User: What is the target?

Expert: It is a death-on-curing family toxin from a type II toxin-antitoxin system of Plesiomonas shigelloides, possibly a single domain of it.

User: The target sequence is: MIYLEKDEIVKVNNQVTGHAVIINAGALDNAVEGPQRTFSGHEIYPTLPGKVYALALPIAQNHPFADGNKRTATISVNQFLQLNGHFVSQDDQAILIDNINNLADENPIEEDDFIEAVGDIIQPNGV

The starting minibinder is: MKKKFLAKVLKKAEKKGGSEDELEELKFAYKQLEKQQEEVQQTYREVRAAFSSGGGKGLTPEEQKAIKEEVLKAQDKNVKYWIKFLDFF

Structure prediction before any mutation:
């Protein structure tokens, strides 16, 4: 697995907003660290859809940036997938975007429902 | 093949009072995103093939950095089209 670094996520936000401003450094740290987090030597998120959840949730819900958090989450997820030989088709991007946006809702989509929805639309590159 | 994503974006743009020129610009951006997504996928395959034998599990830190540099550079070309669409969501 190739994981995004903090500066790569900040760059996306700067591209989206023109001026990245970090207001919650802990949320940004969680987005960087969460996809690869282990407990007793076992990955908490062993699957690619689970890692997408771990990446997207802190960005969309906990707002590491002053602006553009949802847009940053979508682009960073697409980058993460493509770095690891996967993608979401152009037609299925609406599903991905809607699920990421729902993470920020008052009653967000549950973890297992998010992982299932994303798992259904991720495709391997080169098939 | 259904163009649900594009249809949703165009419907929102019309509701906001978007002009015919704006609608055509969005259709063009959709086609550009589709083309550039394929280019990013091809970039990954080409860079990954240069390391010839390992899966993602067998890549050195230097190989991972090379994949990042080429793939994220290719993705940067798409960002302007992403921004245009994400504003409607």
């Amino acid at each position: 697995m190739i994981y995004l670094e903090k500066d790569e996520i900040v760059k996306v936000n700067n591209q989206v907003t023109g001026h990245a401003v970090i207001i919650n450094a802990g949320a940004l740290d969680n987005a960087v660290e969460g996809p690869q987090r282990t407990f007793s030597g076992h990955e908490i998120y062993p699957t690619l859809p689970g890692k997408v959840y771990a990446l997207a949730l802190p960005i969309a819900q906990n707002h590491p940036f002053a602006d553009g958090n949802k847009r940053t989450a979508t682009i960073s997820v697409n980058q993460f997938l493509q770095l690891n030989g996967h993608f979401v088709s152009q037609d299925d991007q609406a599903i991905l975007i809607d699920n990421i946006n729902n993470l920020a809702d008052e009653n967000p989509i549950e973890e297992d429902d998010f992982i299932e929805a994303v798992g259904d639309i991720i495709q391997p590159n080169g098939v | 093949m259904k163009k649900k994503f594009l249809a949703k974006v165009l419907k929102k743009a019309e509701k906001k009072g978007g002009s015919e020129d704006e609608l055509e610009e969005l259709k063009f951006a959709y086609k550009q995103l589709e083309k550039q997504q394929e280019e990013v996928q091809q970039t990954y395959r080409e860079v990954r093939a240069a390391f010839s034998s390992g899966g993602g599990k067998g890549l050195t830190p230097e190989e991972q950095k090379a994949i990042k540099e080429e793939v994220l550079k290719a993705q940067d070309k798409n960002v302007k089209y992403w921004i245009k669409f994400l504003d409607f969501f």

Where does it sit?

Expert: Binder helix 3 runs from target I2 and E8 across L83 to I75 and R71. Helix 2 lies against target L83 to G85, Q90 and N125, and helix 1 meets target A94 and I97. All structures here are predictions, and the changes in binding come from a computational model judging those interfaces, not from measurement.

User: With the start as the reference, what does L33→Y + K68→R + D87→N do?

Expert: The variant is about as likely to bind, by the model, and is not kept. Binder Y33 still touches target Q90, and R68 preserves the salt bridges to target E5 and E8. Binder N87 trades a salt bridge with target R71 for a hydrogen bond.

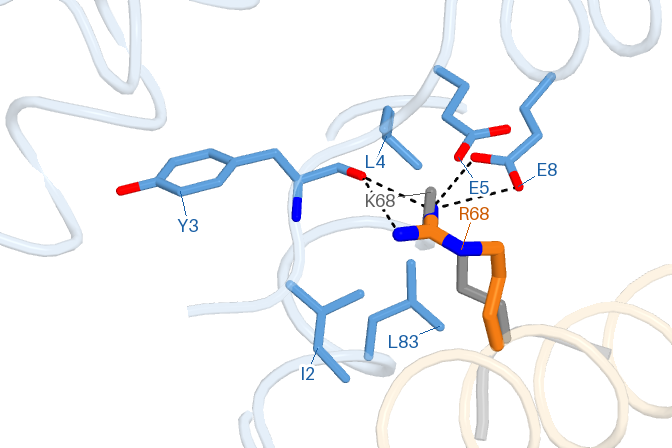
Binder K68→R near target Y3, E5 and E8, with the old side chain gray, the new one orange and target residues blue. Dashes in these pictures mark polar contacts in a single prediction; the description keeps to bonds found in a majority of the models.

User: What about Y44→Q + L59→K + V71→M?

Expert: The model makes binding far less likely. In helix 2, the binder's Y44 ring covers target L83, N84 and G85; glutamine retains only G85, adding a hydrogen bond to target N125. Binder M71 keeps valine's partners and position 59 is peripheral, so the lost ring is the likeliest cause.

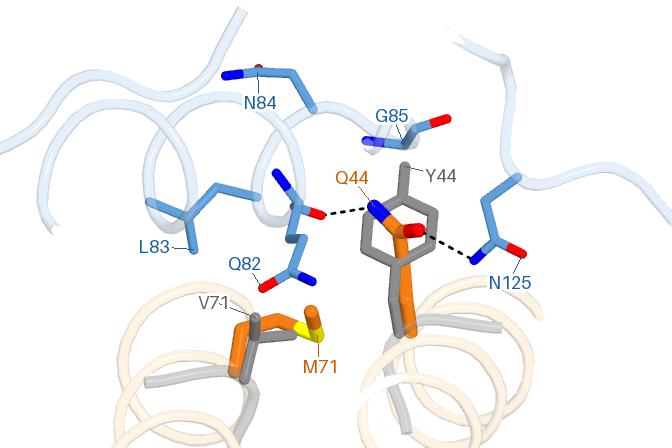
Binder Y44→Q and V71→M beside target Q82, L83, N84 and G85.

User: And M1→A + K68→A + L86→E?

Expert: This one is less likely to bind, by the model. Alanine removes binder K68's salt bridges and its hydrogen bond to the target Y3 backbone. Binder E86 pairs with target R71 but gives up leucine's packing against T74, I75 and I97. Either loss could matter.

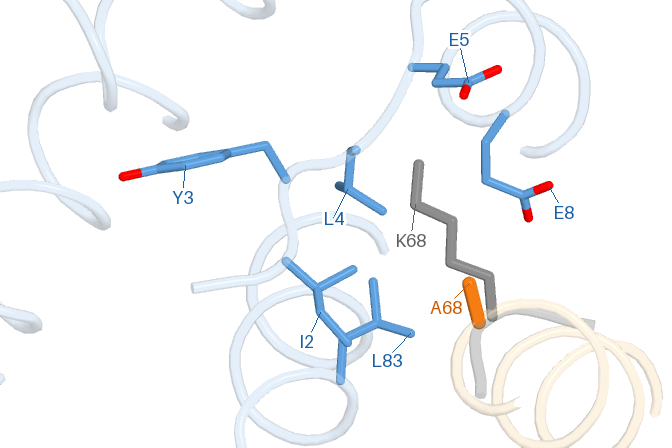
Binder K68→A near target I2, Y3, E5 and E8.

User: How does L33→Q + R45→H + L86→Q fare?

Expert: Its modelled chance of binding falls. Binder Q33 and H45 stay against target Q90 and N125 respectively, but Q86 reaches only target R71. A polar side chain probably suits the patch around target I75 poorly.

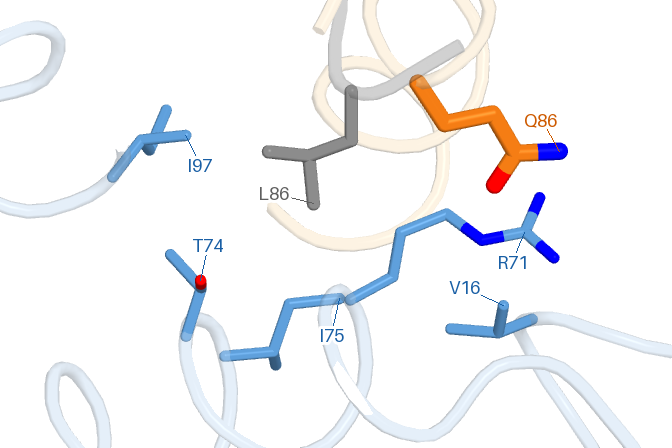
Binder L86→Q with target R71, T74, I75 and I97.

User: What happens with Y30→S + W82→L + D87→A?

Expert: Predicted binding is essentially unchanged, so the reference stays. Binder S30 hydrogen-bonds to target Q90, L82 retains only target I75, and A87 loses the bridge to target R71. Neither those large rings nor that charge pair seems essential.

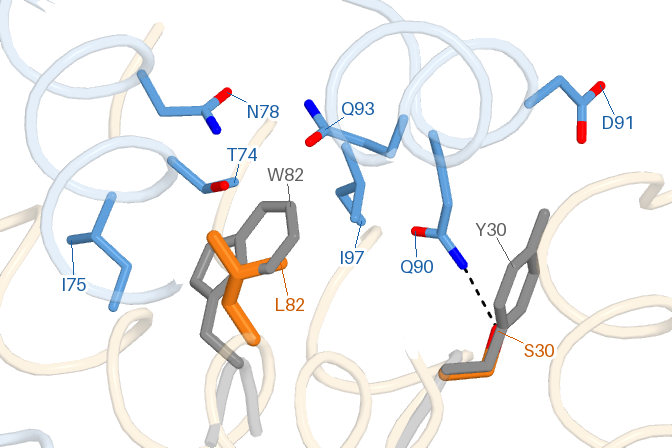
Binder W82→L and Y30→S with target I75, N78, Q90 and Q93.

User: And Q41→A + R45→N + N78→Y?

Expert: The variant is more likely to bind, by the model, and becomes the reference. Binder A41 still touches target N125, N45 hydrogen-bonds to the target G126 backbone, and binder Q37 picks up target F87 and Q90. Shorter side chains may let helix 2 settle better. Binder Y78 has no consistent partner here, and no substitution can be credited alone.

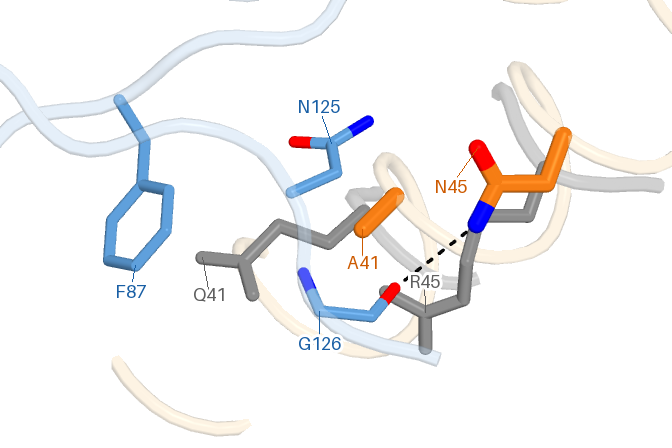
Binder Q41→A and R45→N near target F87, N125 and G126.

User: What does L33→W + Q64→R + Q75→E do?

Expert: By the model, binding becomes less likely. Binder W33 gains target Q93 and R64 stays on target I2, but E75 loses hydrogen bonds to target Q82 and the Q79 backbone. Glutamate, unlike glutamine, cannot donate hydrogen bonds, which may contribute.

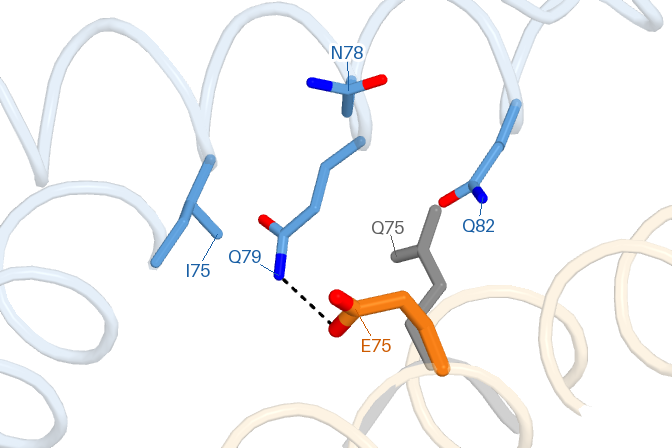
Binder Q75→E facing target Q79 and Q82.

User: How about Q36→T + V40→L + A41→D?

Expert: The predicted likelihood of binding drops sharply. Binder T36 loses the hydrogen bond to target Q82, which L40 only grazes, while D41 puts a charge against target N125. Binder L33 and Q37 also lose target Q90, suggesting that helix 2 sits less well.

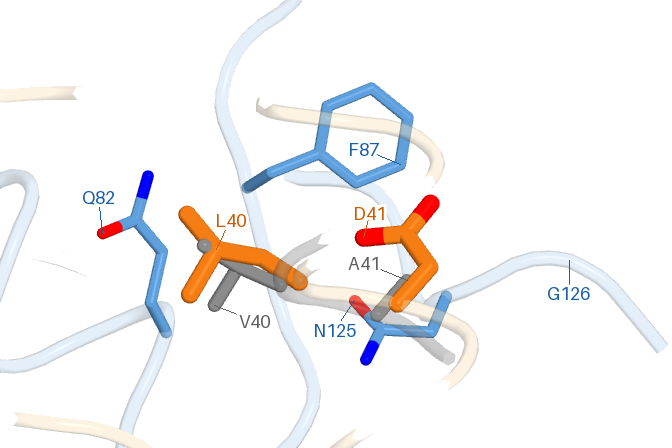
Binder A41→D and V40→L near target Q82, F87 and N125.

User: And L33→D + L59→I + F89→M?

Expert: The model rates it less likely to bind. Binder D33 replaces packing on target Q90 with a hydrogen bond, M89 keeps target I97, and I59 makes no lasting contact. Binder Q37 loses target F87 and Q90, but no single cause stands out.

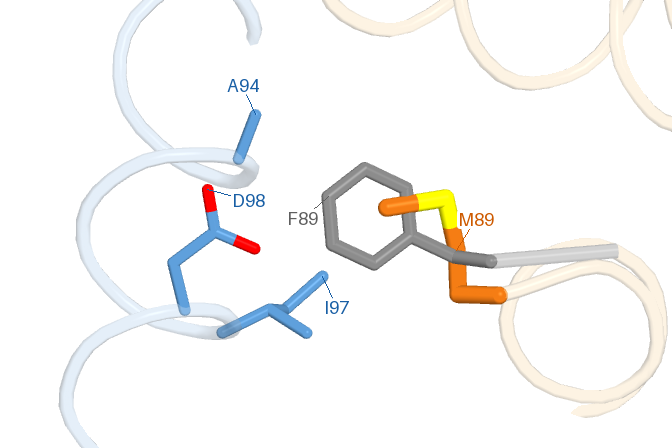
Binder F89→M with target A94, I97 and D98.

User: What comes of K3→P + K8→M + W82→M?

Expert: Binding is more likely, by the model, making this the new reference. In helix 1, binder M8 exchanges a salt bridge with target D98 for packing on A94. Binder M82 retains only target Q93, and P3 just brushes target D91. Binder A41 and N45 gain hydrogen bonds to target N125, so the benefit may partly be indirect.

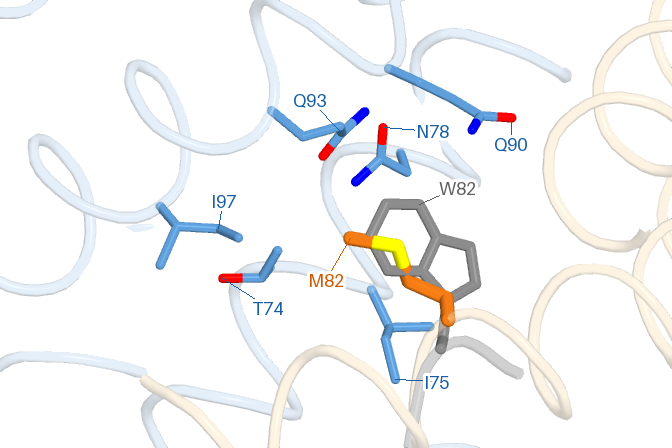
Binder W82→M near target I75, N78 and Q93.

User: What about E14→R + L33→A + F85→L?

Expert: The modelled chance of binding rises, and the variant takes over as the reference. Binder R14 has no stable target partner, A33 and L85 only skim target Q90, and binder D87 loses its bridge to target R71. The contacts do not explain the gain.

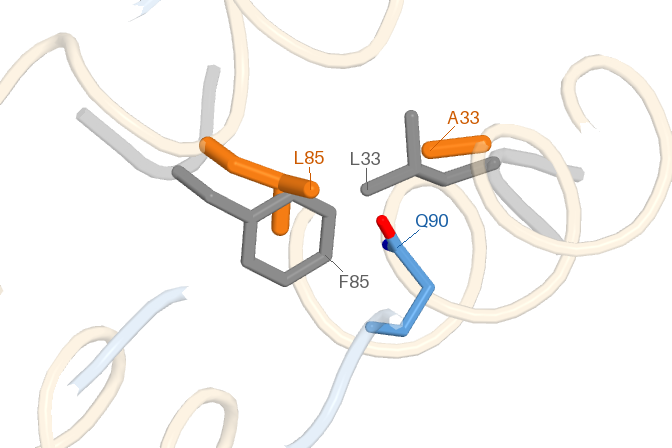
Binder L33→A and F85→L beside target Q90.

User: And K68→R + Y78→D + L86→Y?

Expert: This variant is far less likely to bind, by the model. In the reference, binder Y78 now lies against target N78 and Q82; aspartate loses both. Binder Y86 adds hydrogen bonds but may be too bulky beside target I75. Binder R68 keeps the bridge to target E8 and seemed tolerated earlier, so the other two are likelier causes.

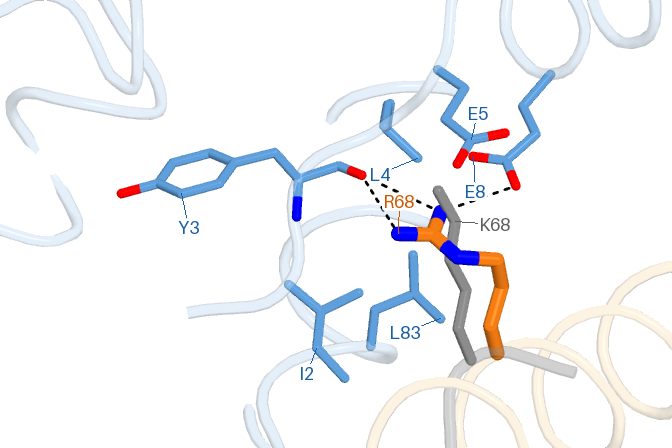
Binder K68→R with target I2, Y3, E5, E8 and L83.

User: How does Y30→N + Q64→K + F89→N compare?

Expert: The model finds it about equally likely to bind, and the reference stands. Binder N30 hydrogen-bonds to target Q90, while K64 and N89 stay on target I2 and I97 respectively. These positions appear to accept some variety.

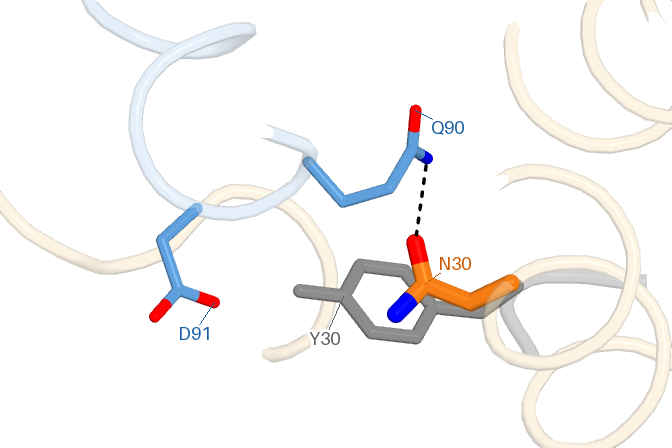
Binder Y30→N near target Q90 and D91.

User: What does F5→L + K68→T + I83→L do?

Expert: It lowers the predicted chance of binding. Binder F5 spans target Q90, D91, Q93, A94 and I97, whereas leucine reaches only Q93. Binder T68 is too short to hold target Y3 and E8. Binder L83 keeps isoleucine's contacts, which points to the other two substitutions.

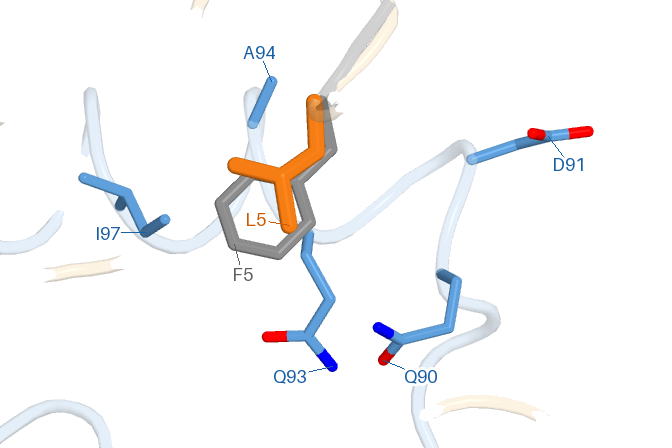
Binder F5→L with target Q90, D91, Q93, A94 and I97.

User: And K4→G + Y30→R + Y44→M?

Expert: Binding is much less likely, by the model. Binder G4 loses target D91 and A94, and glycine may loosen helix 1. Binder M44 keeps only target L83, again suggesting the ring matters. A new salt bridge from binder R30 to target D91 does not rescue the variant.

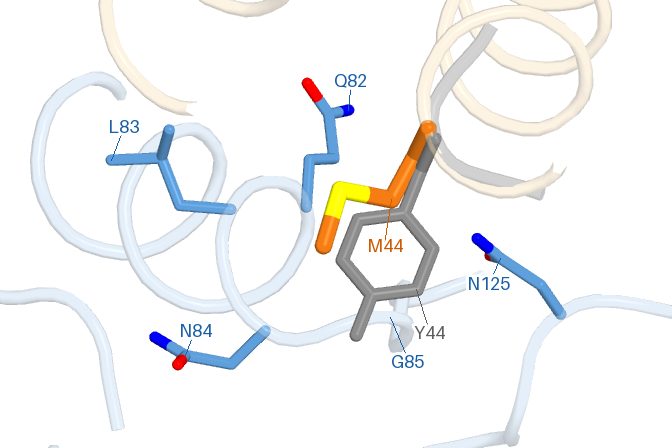
Binder Y44→M beside target L83, N84 and G85.

User: What happens with A41→L + I67→F + V79→A?

Expert: The model shows a large fall in the likelihood of binding. Binder L41 adds target F87 and F67 stays on target I2, though their bulk may shift the helices. Binder A79 largely gives up valine's packing against target I75 and Q79, possibly leaving a gap.

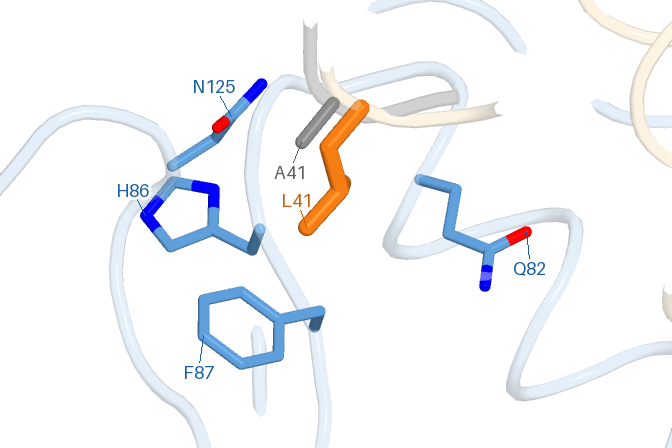
Binder A41→L near target F87 and N125.

User: How about F5→Y + E34→Q + Q75→N?

Expert: It comes out less likely to bind, by the model. Binder Y5 loses target Q90 and D91, and the shorter N75 no longer hydrogen-bonds to the target Q79 backbone. Binder Q34 stays on target Q90. Even conservative changes at binder positions 5 and 75 may disturb the fit.

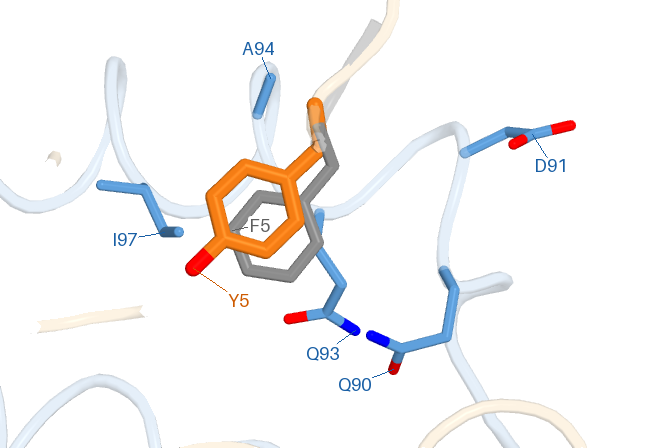
Binder F5→Y with target Q90, D91, Q93, A94 and I97.

User: Which design is best overall?

Expert: The current reference, which carries Q41→A + R45→N + N78→Y, then K3→P + K8→M + W82→M, then E14→R + L33→A + F85→L. By the model, it is far more likely to bind than the start, and its interface is predicted with confidence.

Its sequence is: MKPKFLAMVLKKARKKGGSEDELEELKFAYKQAEKQQEEVAQTYNEVRAAFSSGGGKGLTPEEQKAIKEEVLKAQDKYVKYMIKLLDFF

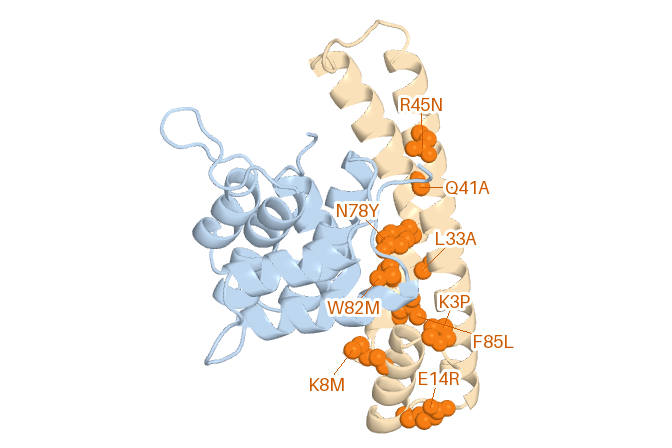
The whole final complex, with the target pale blue, the binder pale orange and side chains that differ from the start as orange spheres.

User: So what does this target want from a binder?

Expert: Substitutions always come in groups here, so individual roles are inferred. The predictions favor aromatic rings at binder F5, against target A94 and I97, and Y44, over target L83 to G85, with Y78 beside target N78 and Q82. Around target I75, they favor the aliphatic binder residues V79 and L86.

The polar anchors appear to be a long, positive side chain at binder 68, reaching target E8 and the Y3 backbone, and glutamine at binder 75, facing target Q79 and Q82. Alanine seems to suit binder 33 and 41, while binder 82 needs no ring and 87 no charge.

The predictions argue against shortening binder 68, removing the rings at binder 5 or 44, putting polar or bulky residues at binder 86, and placing leucine or aspartate at binder 41. They also discourage trading broad packing for one extra salt bridge.